The target was a methylated-DNA--[protein]-cysteine S-methyltransferase from Planctomycetia, possibly a single domain of it: MPQTKAPVSTSQSLCEAVAFETELGWMAVGVTNDRLSRVIFGQPTFDALMEVVSAERMQLVDQDELSDWVGDLCCRLRSFAAGESCDFADIPVDTDHLTSFGQAVVDACRALSWGETLSYAELAAKAGSPGAARAVGNVMANNRLPLVVPCHRVLGSGGHLGGYSAPGGLVTKRRLLDAEAVA

The starting design was a 73-residue minibinder: SRLERAEAEIEEYLKLFPEETQEAFRRLLLENVSSDNEEMIAAFREFAREHGLSDRDAHKFYQLFNAFWRLNQ

Modelled complex:
Amino acid sequence: MPQTKAPVSTSQSLCEAVAFETELGWMAVGVTNDRLSRVIFGQPTFDALMEVVSAERMQLVDQDELSDWVGDLCCRLRSFAAGESCDFADIPVDTDHLTSFGQAVVDACRALSWGETLSYAELAAKAGSPGAARAVGNVMANNRLPLVVPCHRVLGSGGHLGGYSAPGGLVTKRRLLDAEAVA
Amino acid sequence: SRLERAEAEIEEYLKLFPEETQEAFRRLLLENVSSDNEEMIAAFREFAREHGLSDRDAHKFYQLFNAFWRLNQ
């Protein structure tokens, strides 16, 4: 009597992170299944970064334990933090937790270049859902991949900053926008 | 071996620090070989605080600690 040996395989996806110092404070990039699943930045000390890493159940590893694109991303993030124009469009991102709407918003946001901004309403239209500005705001507020998904480039009506959930809040958002406005 | 290289790198780095820090770090390594990730981070944060490590020194010490731990799994 033949038996299939195909039980449903379940494995818990481990988030492995690389920590590094930048001019925007301590950062970590978290990787799950060879895709970027978390960006933490703006931490004032390594201890503060370790607290977030532990709370989010990430495991700190050395860069050479991960794919080469991770090291390249870390270098680009250091350059970005120093005020240099950087592009992250090629970074493989993990957005599996998002709805189809959330994915469309993230994709449209990732298309914003250095120095470009859009309103939440304009982003909603670019994501195929004109009129959904509040829902776009919620997607941006829950962004796990700041800088790579450049939610700091999304503004409220009249150019108001809206919100920003990274450490330093709107001060950090202003700093990022000011650095990008310098040509 | 990878473990031997990790131990050599640890000993070379430790020479830059006071003897009590060296002994404390060696103890941290051995006491945590069976610890999970959260226990390792908690134990390390206490070590770093007790020895007044700069952020850059704490980061390097943690890299050595984690490398040793991973090689003992």
């Amino acid at each position: 009597m033949p038996q299939t040996k195909a039980p449903v395989s379940t494995s818990q996806s481990l988030c492995e992170a690389v920590a590094f110092e930048t001019e925007l404070g301590w950062m970590a990039v978290g990787v799950t299944n060879d895709r970027l699943s978390r960006v933490i930045f703006g931490q004032p000390t390594f201890d503060a970064l370790m607290e977030v890493v532990s709370a989010e159940r990430m495991q700190l590893v050395d860069q050479d334990e991960l794919s080469d694109w991770v090291g390249d991303l870390c270098c680009r993030l250091r350059s970005f933090a120093a005020g240099e124009s950087c592009d992250f469009a090629d970074i493989p991102v993990d957005t599996d937790h998002l709805t189809s709407f959330g994915q469309a918003v993230v994709d449209a946001c990732r298309a914003l270049s250095w120095g470009e901004t859009l309103s939440y309403a304009e982003l909603a239209a670019k994501a195929g859902s004109p009129g959904a500005a509040r829902a776009v705001g919620n997607v941006m507020a829950n962004n796990r991949l700041p800088l790579v998904v450049p939610c700091h480039r999304v503004l409220g009506s009249g150019g108001h900053l809206g919100g920003y959930s990274a450490p330093g809040g709107l001060v950090t958002k202003r700093r990022l926008l000011d650095a990008e406005a310098v040509a | 071996s990878r473990l031997e290289r990790a131990e050599a790198e640890i000993e070379e780095y430790l020479k830059l620090f006071p003897e009590e820090t060296q002994e404390a770090f060696r103890r941290l390594l051995l006491e945590n070989v069976s610890s999970d990730n959260e226990e390792m981070i908690a134990a390390f944060r206490e070590f770093a605080r007790e020895h007044g490590l700069s952020d850059r020194d704490a980061h390097k010490f943690y890299q050595l600690f984690n490398a040793f731990w991973r090689l003992n799994q």

The site combined a hydrophobic patch (target W26, F46, M50 and L60) with charged neighbors such as E21, D47, E51 and E65. The binder's helix 3 lay against the target's helix around M50 and the loop after it, while helix 4 ran from target W26 across to E65. Nothing here was measured: the structures were predicted, and every effect on binding was inferred from how a model rated the interface.

Trial 1 made the edit H59→F in helix 4. The histidine had rested against target W26 and F46 and hydrogen bonded to the backbone of A19. The calculation favored the change, and it became the running best. Phenylalanine gave up the hydrogen bond but packed against all of A19, W26 and F46, while binder D55 gained a hydrogen bond to target W26. A larger, nonpolar ring probably suited these aromatic surroundings better than imidazole.

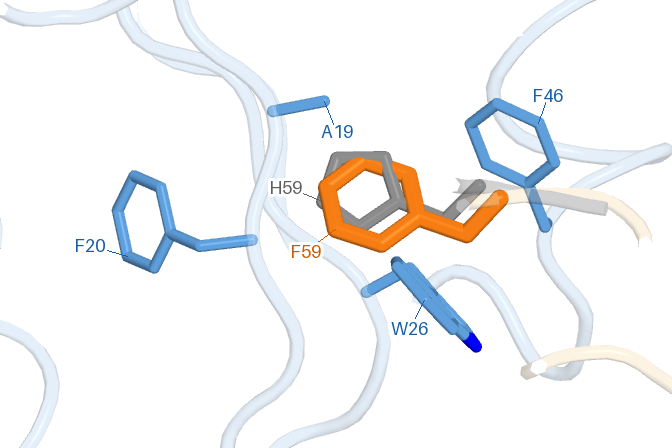
H59→F beside target A19, F20, W26 and F46, with the old side chain gray, the new one orange and target residues blue. In every panel, a dashed line is a polar contact in that particular model; only those that persist from model to model count as bonds in the text.

Trial 2 combined E38→K and I41→V in helix 3. In the running best, E38 only grazed target S54 and R57, whereas I41 sat against M50 and S54. The pair ranked far lower. Valine hardly reached either partner, lysine just brushed S54, and binder N37 lost its hydrogen bond to the backbone of target M58. A shorter hydrophobe and a positive charge near target R57 were both plausible liabilities, but their effects could not be separated.

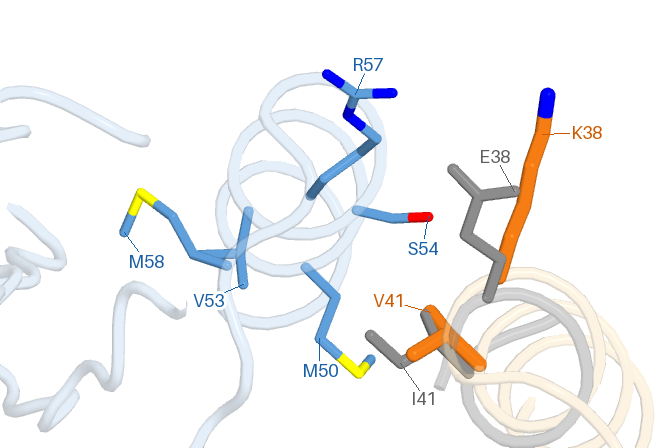
I41→V and E38→K with target M50, V53, S54, R57 and M58.

In trial 3, the edit was R45→H, at a helix 3 arginine that formed salt bridges with target D47 and E51 and lay along M50 and E51. This was predicted to destabilize the complex severely, and the model could no longer place the binder with confidence. Histidine is short and mostly neutral, so it presumably could not serve the acidic side chains as arginine had.

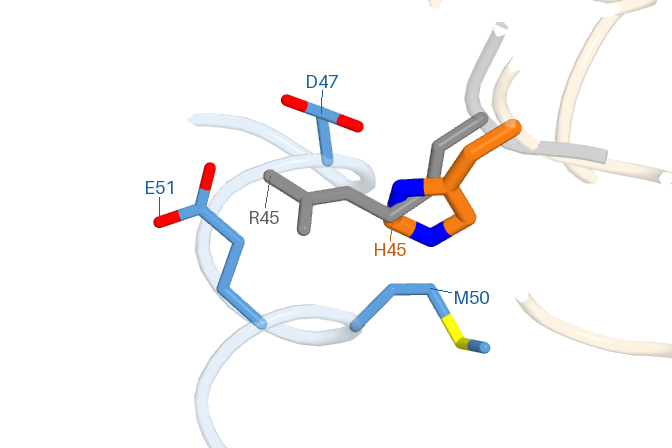
R45→H with target D47, M50 and E51.

Trial 4 tested E38→M alone, replacing the glutamate that skimmed target S54 and R57. The variant ranked below the running best. Methionine did pack against R57, but binder I41 lost its contact with target M50. This exposed edge may have offered little reward for a nonpolar side chain.

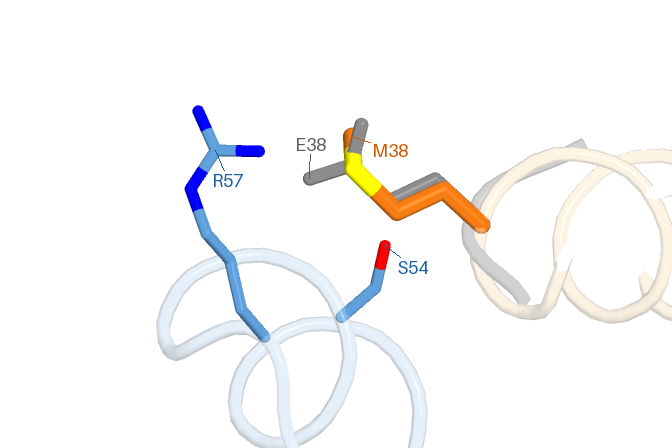
E38→M with target S54 and R57.

Trial 5 introduced F59→I, where the phenyl ring had been nestled against target A19, W26 and F46. The calculation strongly disfavored it. Isoleucine touched the same residues, and binder A58 even gained contact with target F46, so the contacts alone did not explain the drop. Shape may have mattered, since a branched aliphatic group cannot present a flat face to neighboring rings.

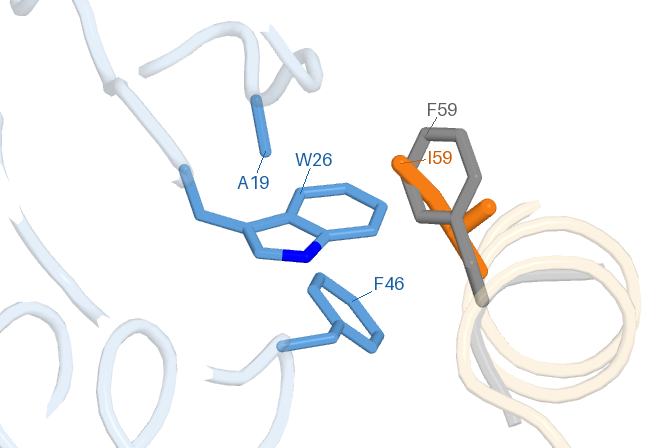
F59→I with target A19, W26 and F46.

Trial 6 tried F59→Y at that same contact with target A19, W26 and F46. Binding was predicted to diminish, though less than with isoleucine. Tyrosine kept the packing and added a hydrogen bond to the A19 backbone. Histidine had made such a bond too, and both ranked below phenylalanine, suggesting that it did not repay the cost of burying a polar group here.

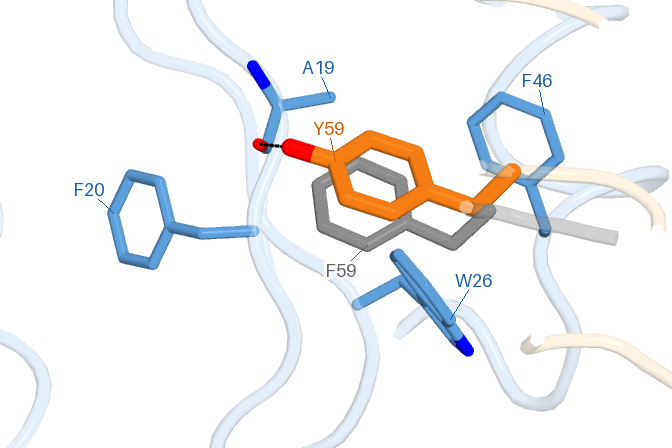
F59→Y with target A19, F20, W26 and F46.

Trial 7 paired E38→Q with D55→S. E38 had only glancing contact with target S54 and R57; D55, in helix 4, touched target W26 and T45 and hydrogen bonded to W26 and the F46 backbone. Together the edits were predicted to stabilize the complex, and both entered the running best. Glutamine hydrogen bonded to the side chain and backbone of S54 and leaned on R57. Serine kept the bond to the F46 backbone and packed against W26 and F46, and binder R56 regained a salt bridge with target E21 seen in the starting design. Better hydrogen bonding at 38 or removal of a charge beside the aromatic patch could each have helped, but neither edit was tested alone.

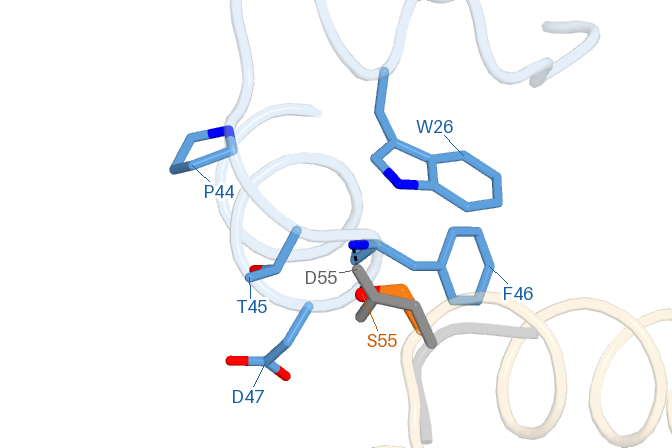
D55→S with target W26, P44, T45, F46 and D47.

For trial 8, R56→Q came with Y62→R, both in helix 4. R56 had paired with target E21, and Y62 had covered target F46, M50 and L60. This variant ranked much lower and yielded no reliable binding pose. It removed a salt bridge and put a charge onto the hydrophobic patch, either of which might have been costly.

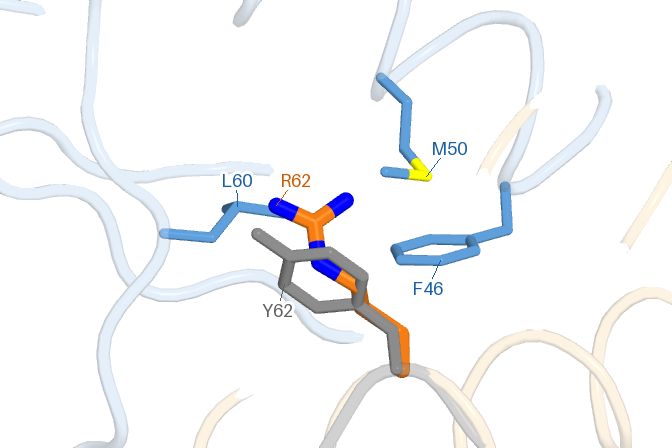
Y62→R, laid onto the earlier design's pose, with target F46, M50 and L60.

Trial 9 made the edit S55→M, at the serine that fitted against target W26 and F46 and bonded to the F46 backbone. A large loss of binding was predicted, with the binder's placement left uncertain. Aspartate and serine are both short and could make that backbone hydrogen bond. Methionine lacks a comparable polar group and was probably too long for the space.

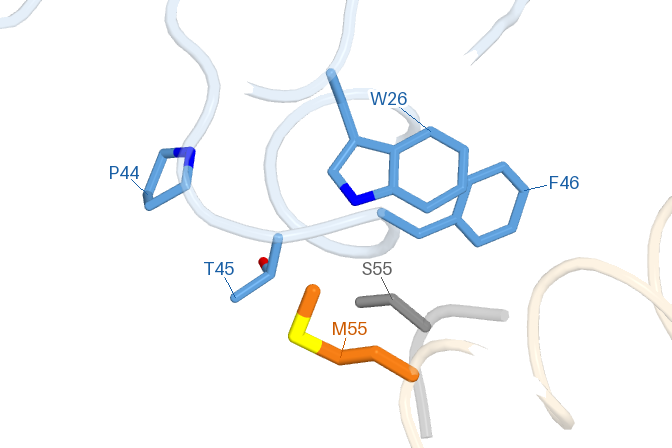
S55→M with target W26, P44, T45 and F46.

Trial 10 changed two arginines, through R45→Y and R70→L. R45 had engaged target D47, M50 and E51, while R70, near the end of helix 4, lay against target E65 and formed a salt bridge with it. The calculation heavily disfavored the combination and settled on no trustworthy pose. Losing charge pairing on both helices was a likely cause, although this trial could not apportion it.

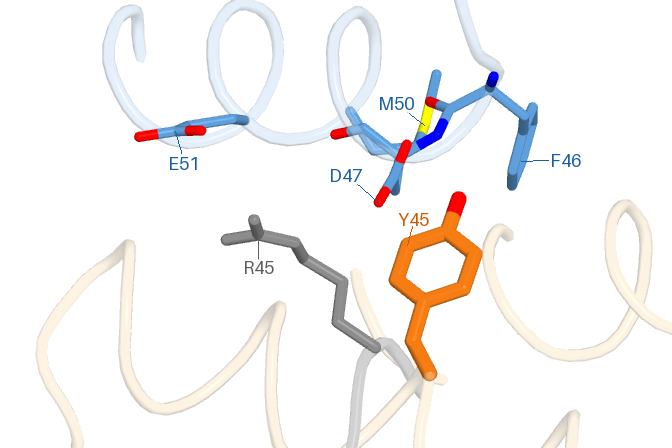
R45→Y with target F46, D47, M50 and E51.

Trial 11 was Y62→F, removing the hydroxyl from the ring that lay on target F46, M50 and L60. The edit was predicted to boost binding and was carried forward. Phenylalanine kept the same partners. Elsewhere, binder F44 lost contact with target M50, and binder R70 shifted its packing from target E65 to V61 while retaining the salt bridge. The hydroxyl had shown no hydrogen bond to the target, so removing it probably made the ring cheaper to bury.

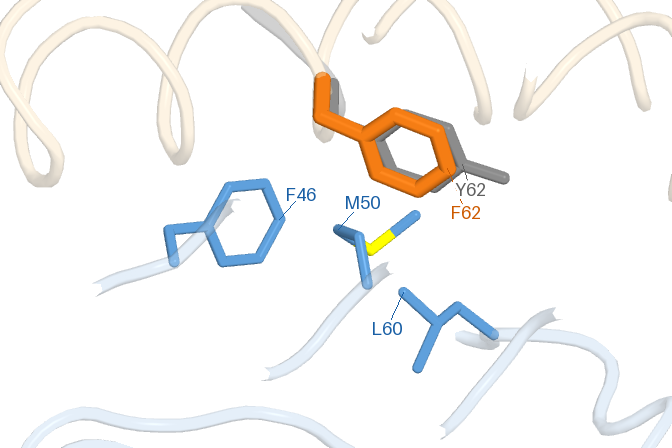
Y62→F with target F46, M50 and L60.

In trial 12, Q38→H was joined by N66→Y. Q38 had hydrogen bonded to target S54 and rested on R57, and N66, in helix 4, had bonded to the backbone of target L60. The result ranked lower. Histidine scarcely touched S54, while tyrosine traded the backbone bond for packing on target V61, D62 and E65 and a hydrogen bond to E65. Binder N37 also switched from the backbone of target M58 to that of L60, amid other small rearrangements. The new contacts apparently did not make up for those the two amides had supplied.

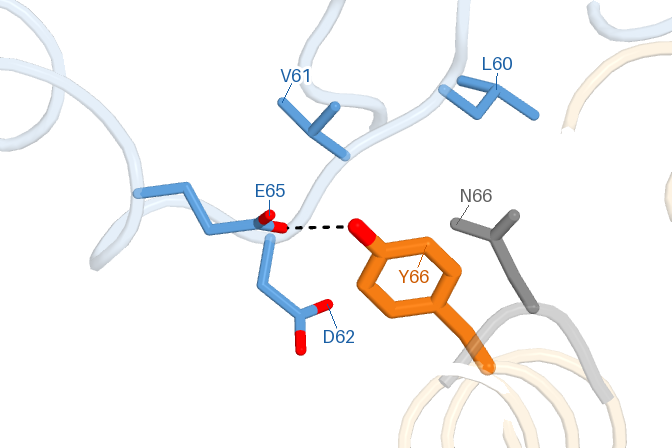
N66→Y with target L60, V61, D62 and E65.

Trial 13 took R70→L by itself, replacing the arginine that touched target V61 and paired with E65. It was predicted to destabilize the complex greatly. The binder shifted, bringing leucine against target R57 and Q59. Binder N37 moved from target M58 and Q59 to E51 and S54, and binder Q38 lost its bond to the S54 backbone. Such distant changes suggested that the salt bridge had helped hold the whole binder in register.

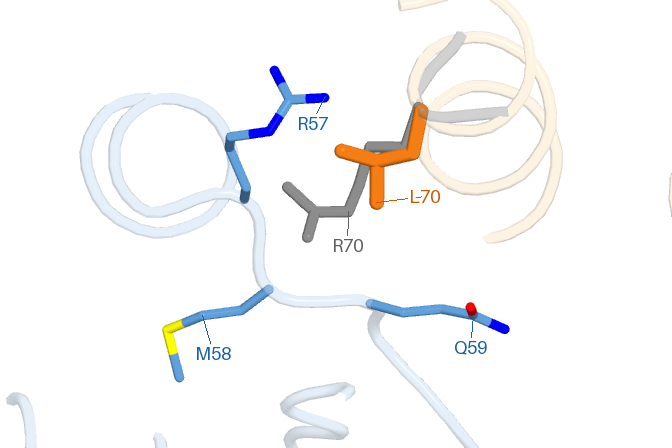
R70→L, with the old binder laid onto the new pose, beside target R57, M58 and Q59.

Trial 14 combined F44→I and R45→I in helix 3. F44 by then only brushed target F46, while R45 still bridged to target D47 and E51 and lay on M50. The calculation disfavored this pair by a wide margin. I44 made no lasting contact with the target, I45 kept only the packing on M50, and binder R70 slipped off target V61. The missing salt bridges were the likelier cause, given trial 3, though the edit at 44 may have contributed.

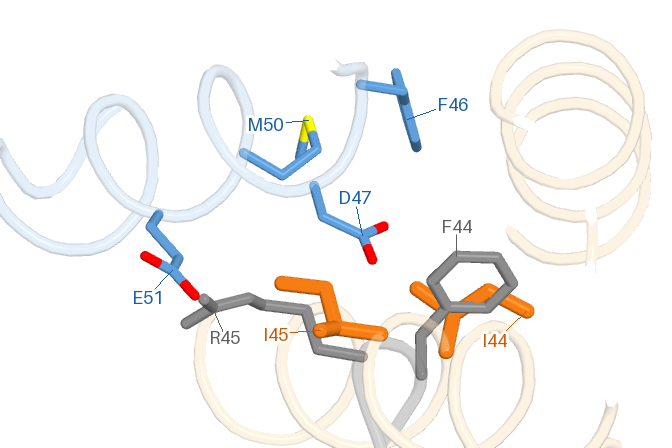
R45→I and F44→I with target F46, D47, M50 and E51.

Trial 15 brought together N37→L and Q38→H. N37 had bonded to the backbone of target M58 and touched target Q59; Q38 had bonded to target S54 and touched R57. Predicted binding diminished. Leucine still packed on Q59 but could not hydrogen bond through its side chain, and histidine again made only faint contact with S54. Exposed backbone along this edge seemed to suit amides, though the two edits shared the result.

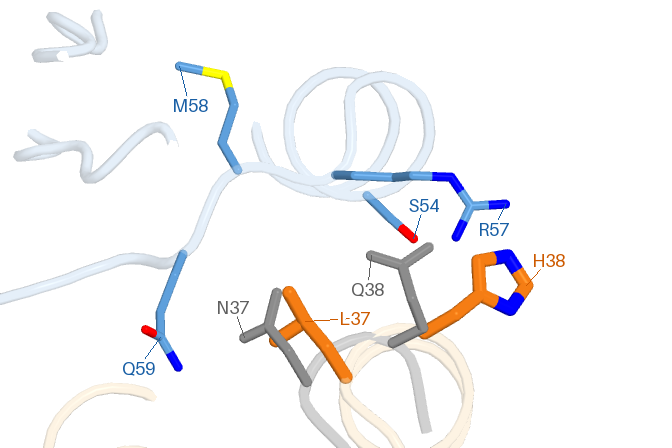
Q38→H and N37→L with target S54, R57, M58 and Q59.

Trial 16 tested R70→H at the arginine that contacted target V61 and E65. It ranked far below the running best. Histidine merely grazed target Q59, L60 and E65, with no salt bridge. Binder N37, I41 and S55 each lost a contact, although binder F44 regained target M50. Together with the leucine result, this pointed to a need for length and positive charge at 70.

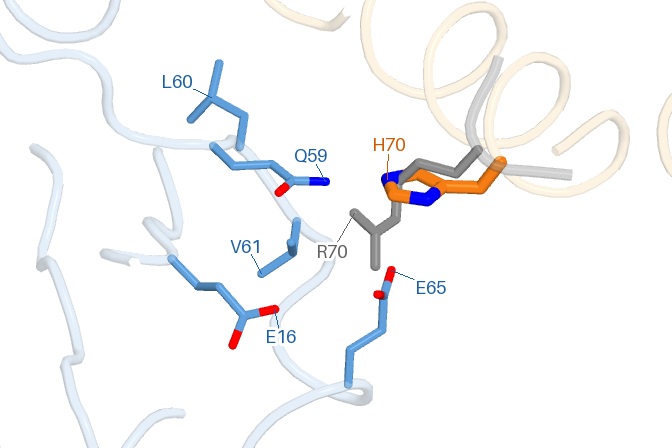
R70→H with target E16, Q59, L60, V61 and E65.

Trial 17 applied R45→Y alone, at the arginine spanning target D47, M50 and E51. Binding was predicted to diminish sharply, and no dependable pose emerged. Each edit from trial 10 was therefore heavily disfavored on its own. Like histidine and isoleucine, tyrosine could not supply the positive charge that this acidic spot appeared to need.

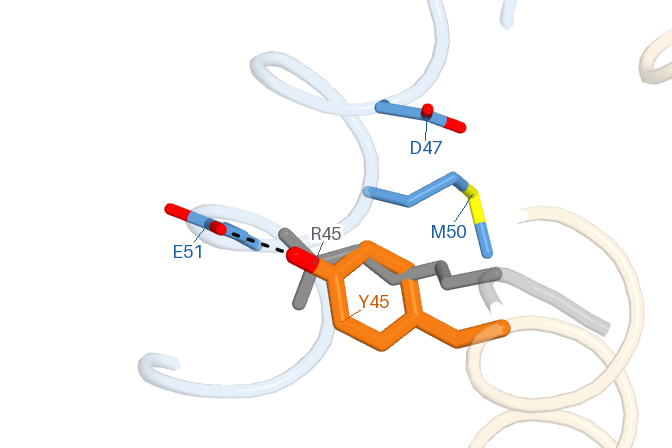
R45→Y with target D47, M50 and E51.

Trial 18 paired Q38→L with N66→L, replacing the amides that hydrogen bonded to target S54 and the L60 backbone, respectively. The calculation disfavored the variant. L38 packed on target R57, and L66 on target L60, V61 and D62, but the hydrogen bonds were gone. Binder N37 again moved its bond from target M58 to L60, and binder R70 lost contact with target V61. As in trial 12, added packing seemed a poor exchange for polar contacts, with neither edit isolated.

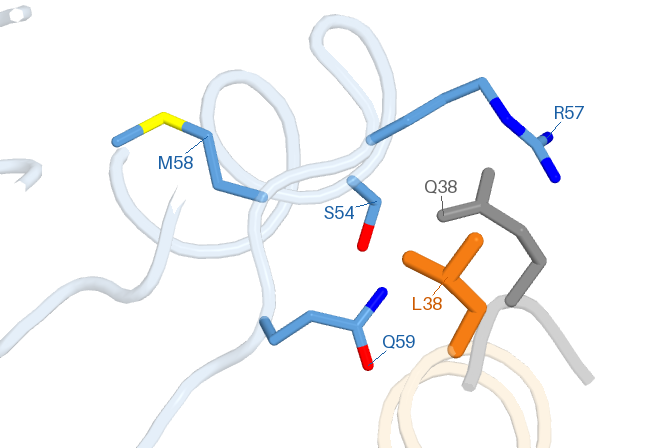
Q38→L with target S54, R57, M58 and Q59.

The overall best was the design from trial 11, carrying E38→Q, D55→S, H59→F and Y62→F. It ranked far higher than the start, with a confidently predicted interface that also had binder R49 pairing with target D47 and binder W69 resting on target Q59.

Its sequence was: SRLERAEAEIEEYLKLFPEETQEAFRRLLLENVSSDNQEMIAAFREFAREHGLSSRDAFKFFQLFNAFWRLNQ

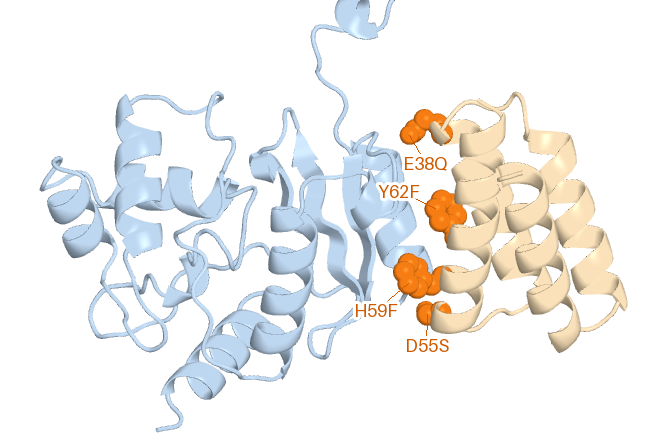
The final complex, with the target pale blue, the binder pale orange and the side chains that differ from the start as orange spheres.

Overall, the predictions favored a nonpolar aromatic center held in place by charge pairs. Phenylalanine was preferred at binder 59, against target A19, W26 and F46, and at binder 62, against target F46, M50 and L60. Tyrosine ranked lower at both, as did histidine and isoleucine at 59. Arginine was favored at binder 45, facing target D47 and E51, and at binder 70, facing target E65; every replacement tried at either ranked far lower. Binder 55 suited a small polar residue able to bond to the target's F46 backbone, and methionine there was strongly disfavored.

On weaker evidence, mostly from paired edits, the predictions also favored keeping binder I41 against target M50, binder R56 opposite target E21, and amides at binder 37, 38 and 66 to hydrogen bond with target M58, S54 and L60. The changes they argued against were polar groups in the aromatic center, loss of the anchoring arginines, and hydrophobic or bulky residues in place of the hydrogen bonds at the rim.